# Reading an antibody interface on Protocadherin Fat 4

The binder, an antibody Fv, covers a patch of strands, loops and a short arginine-bearing helix on a cadherin domain of human Protocadherin Fat 4. All structures and outcomes here are computed predictions, untested by experiment.

Target sequence: NSTNYTFYFEEEQRAGSFVGKVSAVDKDFGPNGEVRYSFEMVQPDFELHAISGEITNTHQFDRESLMRRRGTAVFSFTVIATDQGIPQPLKDQATVHVYMKDINDNAPKF

Starting design: VH: QVQLQESGPGLVKPSQTLSLTCSFSGFSLSYSDITIGWIRQPSGKGLEWLAHILSDKEINYNPSLKSRLTISKDTSKNQVSLKITSVTAADTAVYFCAHDLDNSGIFDYWGQGTLVTVSS VL: DIQMTQSTSSLSASVGDRVTITCRASQSINGYLNWYQQKPGKAVKLLIYYASNLQSGVPSRFSGSGSGTDYTLTISSLQQEDFATYFCQQSWDLPPTFGQGTKLEIK

This is the structural model for those sequences.
């Protein structure tokens, strides 16, 4: 239950790997209490599970390539939590930051 | 309601520094999470991206102009500033600020633009 | 830098026409292609993002398609308010770059 999420995700993970999870609490139980998650805008690099709030990657990332291509290895985006409220659904939003970790951070040590 | 507004000097003499300010409001997110970019358009010509800033650590400049550009952000005033040094007639353009949606390079909201003329 | 080319700088059309505007990138941009509308004295408007996604509040007569290096914007039935200049823009690589624009004029 946060308006700002920070996840750290290792590069080179196969598509469908776990990135992080968002969670919203709806104090109205029953039909009004169910929460559905969506991206505010289409995100080609991630998928968001509408029920669980889990985020996964859609393809392998290369941190060095992201730095060259986009000037940043950080993704920032908005997720929307919507209840099934009557007469109208209620909404809340959160910002998600995904920091890409270099796989070389796991270099062998003696 | 999202709004962006450019403010600039109108007229600048060659070799001087051009200073522009973008004031923005109406975003539902914290202003520290809002990326602002600058794009310019010479009369009757295409659009040229100049720079964007999310934070002091996340700034990118157009490489063709990088040595002359400085961008900064003041979240307490909800403003982004751009400076272009050593201006010439080639810098005459309408200057736009725009919101860089989710730091993606998609510009979903633009100001109306401000004309800057470089002339002796 | 990735060069964006709109081969047609000006198009003449009538209200009700189907209009297609093309855009070519100098290398594959993997669908990271956005379309904008510009009218004199007005803020530029985003129409289409990531090649085919319609921005909120944009009429459904606008659509986008394409992949790789070749992209199109289509207006299915032209309205009076659609006479404007249209730009494509890639968001695959820094710096983001724009096509030179296609001005859509009344026939």
């Amino acid at each position: 239950n946060s308006t700002n999420y920070t996840f750290y995700f290792e590069e080179e993970q196969r598509a469908g790997s776990f990135v992080g999870k968002v969670s919203a609490v709806d104090k109205d139980f029953g039909p009004n209490g169910e929460v559905r998650y969506s991206f505010e805008m289409v995100q080609p690099d991630f998928e968001l599970h509408a029920i669980s709030g889990e985020i996964t990657n859609t393809h392998q990332f290369d941190r060095e390539s992201l730095m060259r291509r986009r000037g940043t290895a950080v993704f920032s985006f908005t997720v929307i939590a919507t209840d099934q409220g009557i007469p109208q659904p209620l909404k809340d939003q959160a910002t998600v930051h995904v920091y890409m970790k270099d796989i070389n951070d796991n270099a062998p040590k003696f | 309601q999202v709004q962006l507004q450019e403010s600039g000097p109108g007229l600048v003499k060659p070799s001087q520094t051009l200073s522009l300010t973008c004031s923005f409001s109406g975003f539902s997110l914290s202003y520290s999470d809002i990326t602002i970019g600058w794009i310019r358009q010479p009369s009757g010509k295409g659009l040229e991206w100049l720079a964007h800033i999310l934070s002091d650590k996340e700034i990118n400049y157009n490489p063709s102009l990088k040595s002359r550009l400085t961008i900064s952000k003041d979240t307490s005033k909800n403003q982004v500033s751009l400076k272009i040094t050593s201006v010439t007639a080639a810098d005459t353009a309408v200057y736009f600020c725009a919101h860089d949606l989710d730091n993606s390079g998609i510009f979903d909201y633009w100001g109306q633009g401000t004309l800057v003329t470089v002339s002796s | 830098d990735i060069q964006m080319t709109q081969s047609t700088s000006s198009l003449s059309a009538s209200v009700g026409d189907r209009v297609t505007i093309t855009c070519r990138a100098s290398q594959s941009i993997n669908g990271y292609l956005n379309w904008y509308q510009q009218k004199p004295g007005k803020a530029v408007k985003l129409l289409i993002y990531y090649a085919s996604n319609l921005q909120s509040g944009v009429p459904s007569r606008f659509s986008g398609s394409g992949s790789g290096t070749d992209y199109t914007l289509t207006i299915s039935s032209l309205q009076q308010e659609d006479f404007a200049t249209y730009f494509c823009q890639q968001s695959w690589d820094l710096p983001p770059t724009f096509g030179q624009g296609t001005k859509l004029e009344i026939k």

H: and L: mark the binder's heavy and light chains, each numbered sequentially; unprefixed residues belong to the target. At the start, the light chain covers Met41, Val42, Pro44 and the helical Arg69 and Arg70, while the heavy chain reaches the strands at Ser76, Phe77 and His97. Each variant is built on and compared with the reference, the best design so far.

## Variant 1

What does L:Q55I do in CDR-L2?

Prediction: It comes out far ahead and becomes the reference. Glutamine and isoleucine both only graze Met41, and L:Tyr32 loses its hydrogen bond to Asp45, so the contacts do not explain the gain.

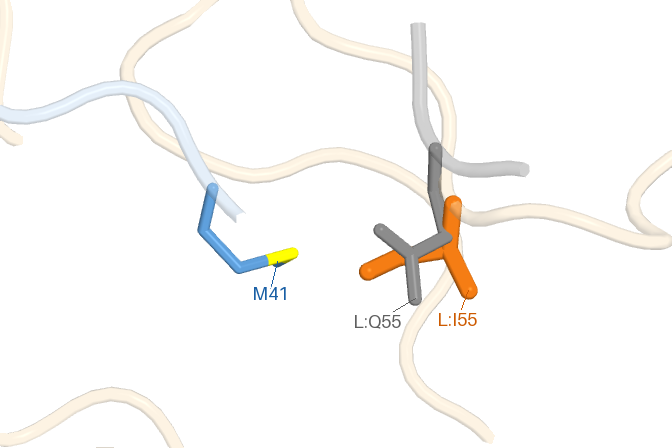
L:Q55I beside Met41, with the old side chain gray, the new one orange and target residues blue. These views use one predicted model apiece and draw its polar contacts as dashes; only those that persist from model to model count as bonds in the text.

## Variant 2

How does H:S104F fare in CDR-H3?

Prediction: It is expected to reduce affinity and is dropped. Serine has no lasting contact, whereas phenylalanine lies against Arg70, Thr72 and Phe75. However, H:Asp102 leaves Ser76 and Phe77, and L:Trp92 loses its backbone hydrogen bond to Arg69, suggesting that the ring fits at other residues' expense.

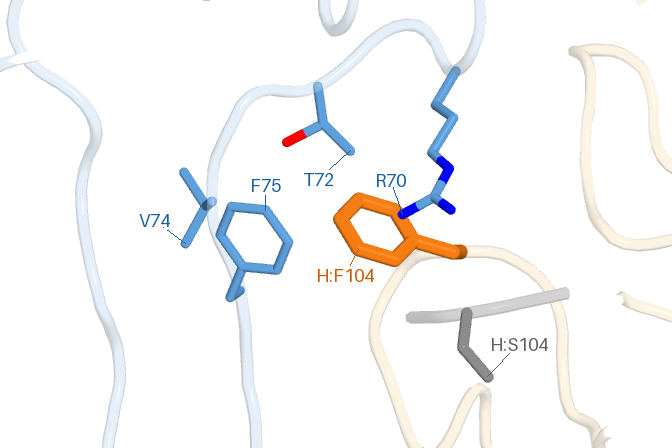
H:S104F with Arg70, Thr72, Val74 and Phe75.

## Variant 3

What follows from H:D33L with L:W92Y?

Prediction: The pair is predicted to be tolerated, without gain, and the reference stays. In CDR-H1, leucine rests against His97, which aspartate only brushes. In CDR-L3, tyrosine keeps tryptophan's packing and backbone hydrogen bond with Arg69, so either ring seems to serve.

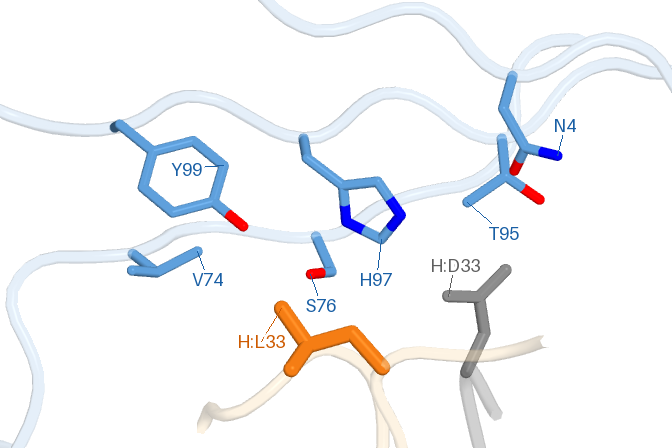
H:D33L with Asn4, Thr95, His97 and neighbouring target residues.

## Variant 4

What if H:D102H, L:I55W and L:L94T are combined?

Prediction: The predicted effect is negative, and none is kept. The binder sits differently. H:His102 trades aspartate's contacts with Ser76 and Phe77 for Gln43 and the Val42 backbone, while L:Trp55 reaches Val42. L:Thr94 lacks leucine's backbone bond to Arg69 and its packing against Arg70. No single edit can be blamed.

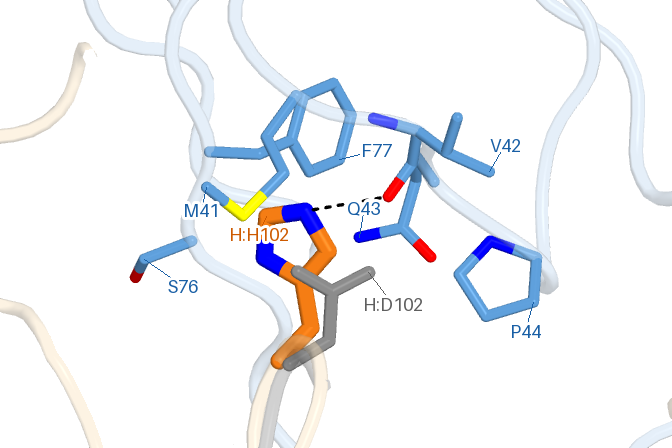
H:D102H near Val42, Gln43, Ser76 and Phe77, with the old binder laid onto the new pose.

## Variant 5

How do H:N60T and L:W92E perform together?

Prediction: They are predicted to weaken binding greatly and are discarded. In CDR-H2, threonine loses asparagine's hydrogen bond to the Gly71 backbone. Glutamate replaces tryptophan's packing against Arg69 with a salt bridge, while L:Leu94 loses its backbone bond there. The new charge pair apparently cannot offset the losses.

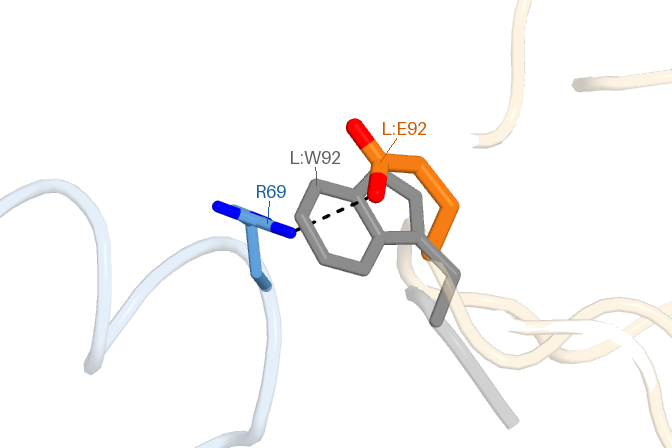
L:W92E beside Arg69.

## Variant 6

What is the effect of L:Y32E in CDR-L1?

Prediction: It comes out behind, so the reference stands. Tyrosine only skims Pro44, Asp45 and Arg69, whereas glutamate forms a salt bridge with Arg70. Meanwhile H:Glu58 loses its hydrogen bond to Thr72, which may outweigh that attraction.

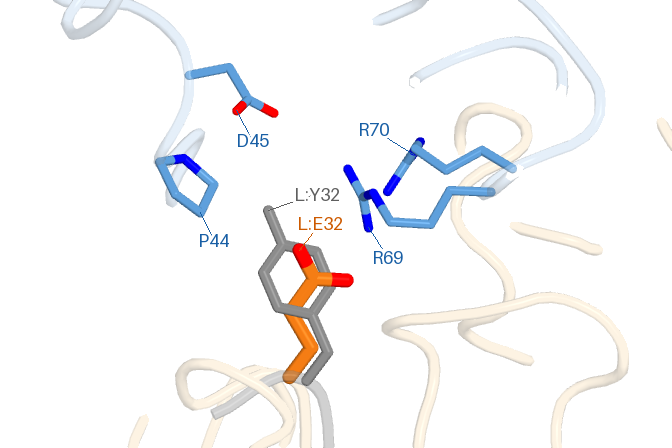
L:Y32E with Pro44, Asp45, Arg69 and Arg70.

## Variant 7

What happens with H:D33F, L:N53R and L:I55Q?

Prediction: The set is expected to reduce affinity sharply and is dropped. The binder shifts, with phenylalanine lying across Ser76, Phe77, Thr95 and His97. L:Arg53 loses asparagine's contact with Val42, and L:Gln55 has no steady partner. Undoing the earlier isoleucine edit may contribute, but is not isolated here.

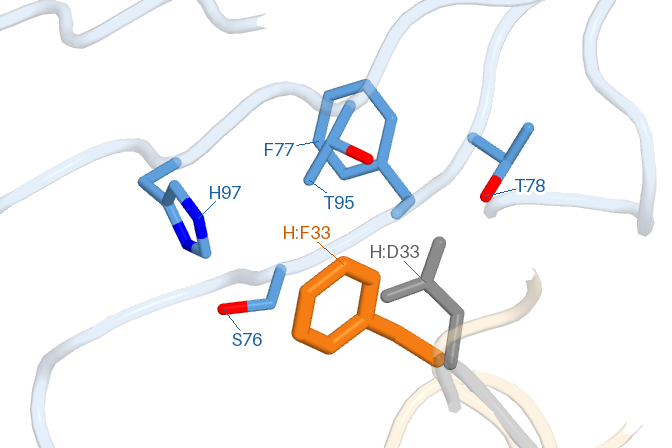
H:D33F with Ser76, Phe77, Thr78, Thr95 and His97, the old binder overlaid on the new pose.

## Variant 8

Where does H:D33G with H:E58Y land?

Prediction: It comes out about level, leaving the reference unchanged. Glycine, like aspartate, makes only glancing contact. In CDR-H2, tyrosine exchanges glutamate's hydrogen bond to Thr72 for packing against Met67, Thr72 and Val74, plausibly an even trade.

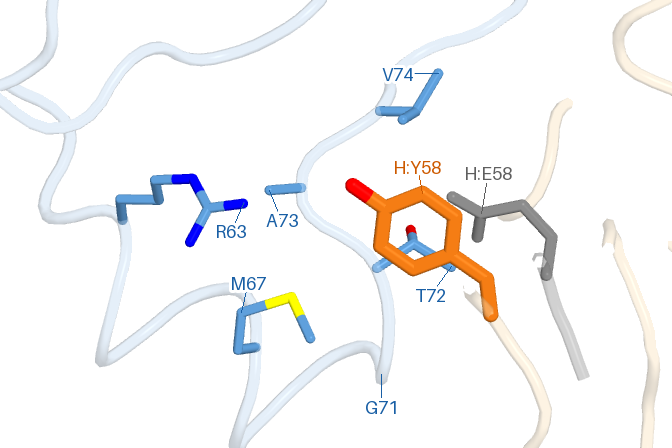
H:E58Y with Met67, Thr72, Val74 and nearby target residues.

## Variant 9

What comes of pairing H:D33H with H:N60Y?

Prediction: The pair is predicted to be severely damaging and is discarded. The binder cannot be placed reliably, so its new contacts are unknown. Tyrosine may be too bulky where H:Asn60 meets Gly71, though histidine could also be responsible.

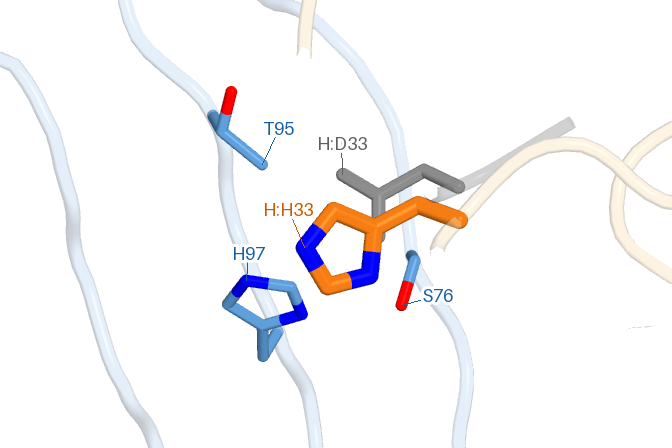
H:D33H with Ser76, Thr95 and His97, the old binder overlaid on the new pose.

## Variant 10

How do H:L29T, H:E58D and L:I55L compare with the reference?

Prediction: Expected affinity is essentially unchanged, and none is carried forward. H:Thr29 stays at the fringe near Gln93 and Thr95, as leucine does. The shorter H:Asp58 loses the hydrogen bond to Thr72, while L:Leu55 sits more closely against Met41, perhaps compensating.

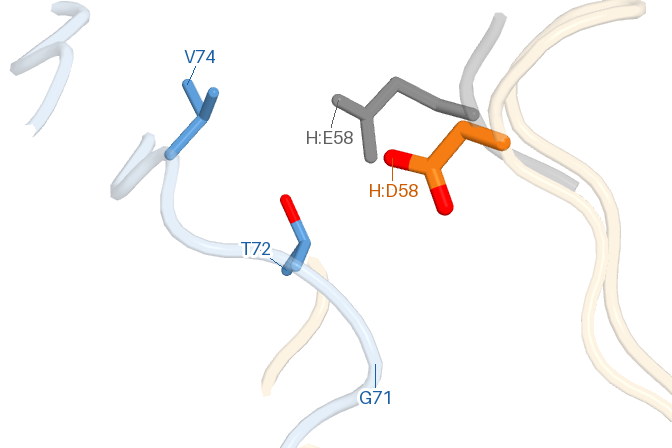
H:E58D with Gly71, Thr72 and Val74.

## Variant 11

What do H:L101A and H:S104F do together in CDR-H3?

Prediction: They are predicted to strengthen binding, and this variant becomes the reference. Alanine gives up leucine's close contact with Met41, the binder shifts, and phenylalanine nestles against Arg70, Thr72, Val74 and Phe75. H:Asp33 gains hydrogen bonds to Asn4 and His97. Since H:S104F alone falls behind, the smaller alanine probably lets the loop accommodate the ring.

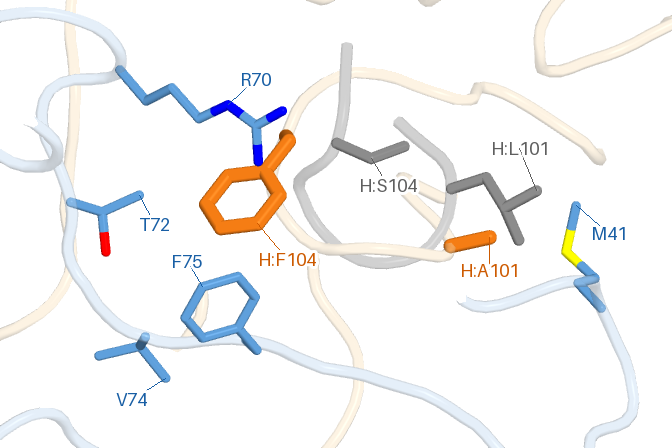
H:S104F and H:L101A with Met41, Arg70, Thr72, Val74 and Phe75.

## Variant 12

What results from H:L54A with L:Y50Q?

Prediction: The pair comes out far behind and is dropped. Alanine loses leucine's contact with His97, and glutamine keeps tyrosine's contact with Pro44 but not Val42. H:Asn60 also loses its bond to Gly71. Both edits remove nonpolar surface, a likely cost that cannot be divided between them.

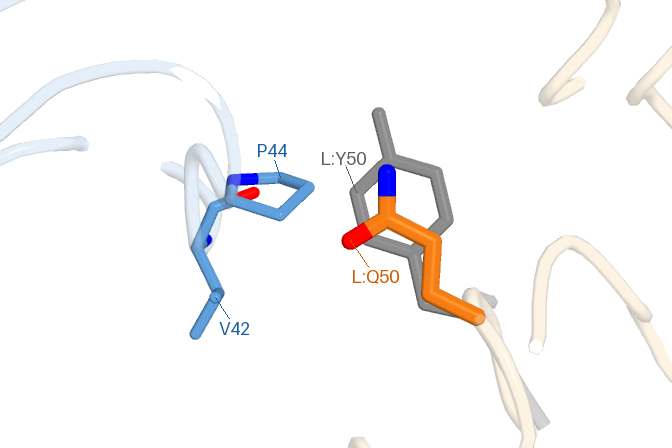
L:Y50Q with Val42 and Pro44.

## Variant 13

How does the combination H:D33H, H:D102N and L:N53R fare?

Prediction: The predicted effect is strongly negative, and the reference holds. In a different pose, H:His33 contacts Ser76, Thr95 and His97 but lacks aspartate's bond to Asn4. H:Asn102 abandons backbone pairing with Ser76 for Pro44, Asp45 and Arg70. L:Arg53 bonds to the Pro44 backbone instead of covering Val42. These new contacts seem poor substitutes.

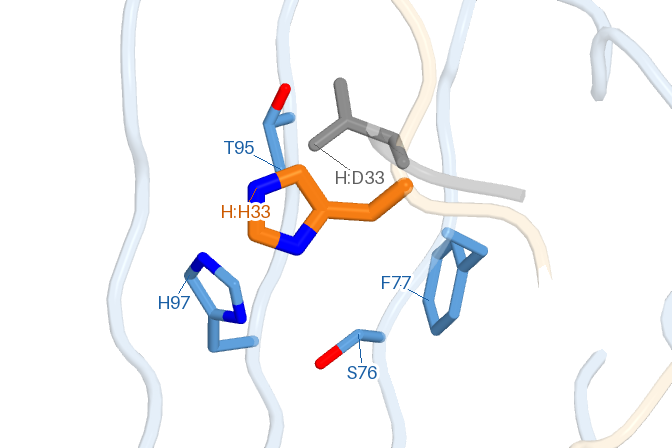
H:D33H with Ser76, Phe77, Thr95 and His97, the old binder overlaid on the new pose.

## Variant 14

What does H:E58V do on its own?

Prediction: It is predicted to weaken binding greatly and is discarded. Glutamate hydrogen-bonds to Thr72 and lies against Val74; with valine, no dependable arrangement emerges. Tyrosine and aspartate are tolerated in combinations on an earlier reference, so valine's branching or lack of a polar group may be the problem.

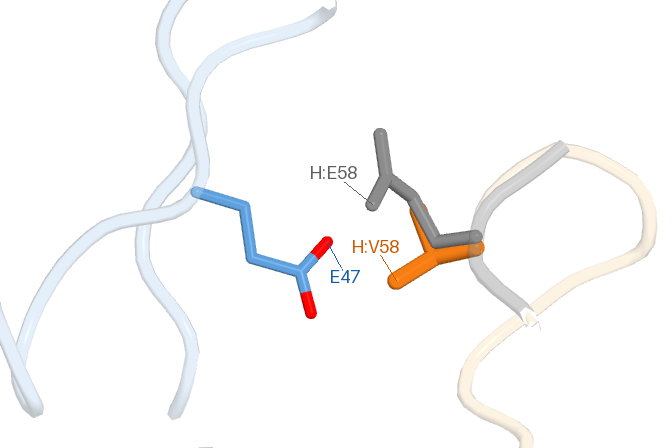
H:E58V with Glu47, the old binder overlaid on the new pose.

## Variant 15

What if H:I34V, L:Y32E and L:N53Y come together?

Prediction: They are expected to enhance affinity, and all three enter the reference. Neither H:Ile34 nor H:Val34 steadily contacts the target. L:Glu32 turns tyrosine's packing against Arg70 into a salt bridge, and L:Tyr53 covers Val42, as asparagine does. L:Y32E alone falls behind on an earlier reference, so the salt bridge cannot simply take the credit.

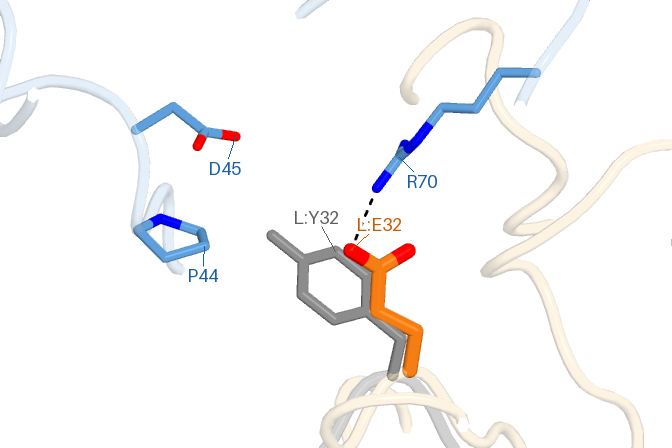
L:Y32E with Pro44, Asp45 and Arg70.

## The best design

Variant 15 is the best overall, far ahead of the start in the prediction, with a confidently modelled interface. It carries H:I34V, H:L101A, H:S104F, L:Y32E, L:N53Y and L:Q55I.

Final design: VH: QVQLQESGPGLVKPSQTLSLTCSFSGFSLSYSDVTIGWIRQPSGKGLEWLAHILSDKEINYNPSLKSRLTISKDTSKNQVSLKITSVTAADTAVYFCAHDADNFGIFDYWGQGTLVTVSS VL: DIQMTQSTSSLSASVGDRVTITCRASQSINGELNWYQQKPGKAVKLLIYYASYLISGVPSRFSGSGSGTDYTLTISSLQQEDFATYFCQQSWDLPPTFGQGTKLEIK

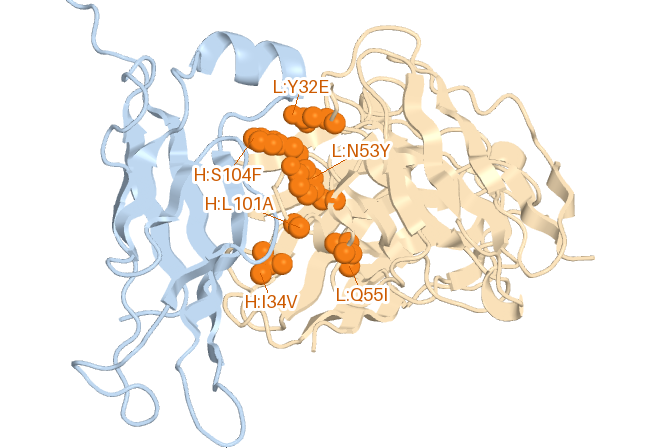
The final complex, with the target pale blue, the binder pale orange and side chains that differ from the start as orange spheres.

## What this target wants

Against Arg70, Thr72, Val74 and Phe75, the predictions favor the ring of H:Phe104, provided the small H:Ala101 accompanies it. Nearby they favor polar partners: H:Glu58 for Thr72, H:Asn60 for the Gly71 backbone, and H:Asp102 pairing backbones with Ser76. H:Asp33 and the nonpolar H:Leu54 meet His97.

On the light chain, the favored design covers Met41, Val42 and Pro44 with the aromatic L:Tyr49, L:Tyr50 and L:Tyr53. The aliphatic L:Ile55 gives the clearest single predicted gain, despite little contact. At the helix, the aromatic L:Trp92 and nonpolar L:Leu94 hold Arg69 and Arg70, with L:Glu32 supplying an opposite charge.

The predictions disfavor H:E58V, as well as the tested combinations that replace H:Asn60 or H:Asp102, introduce L:Arg53, or trim H:Leu54 and L:Tyr50 together. They also caution against adding a ring or salt bridge that displaces existing contacts.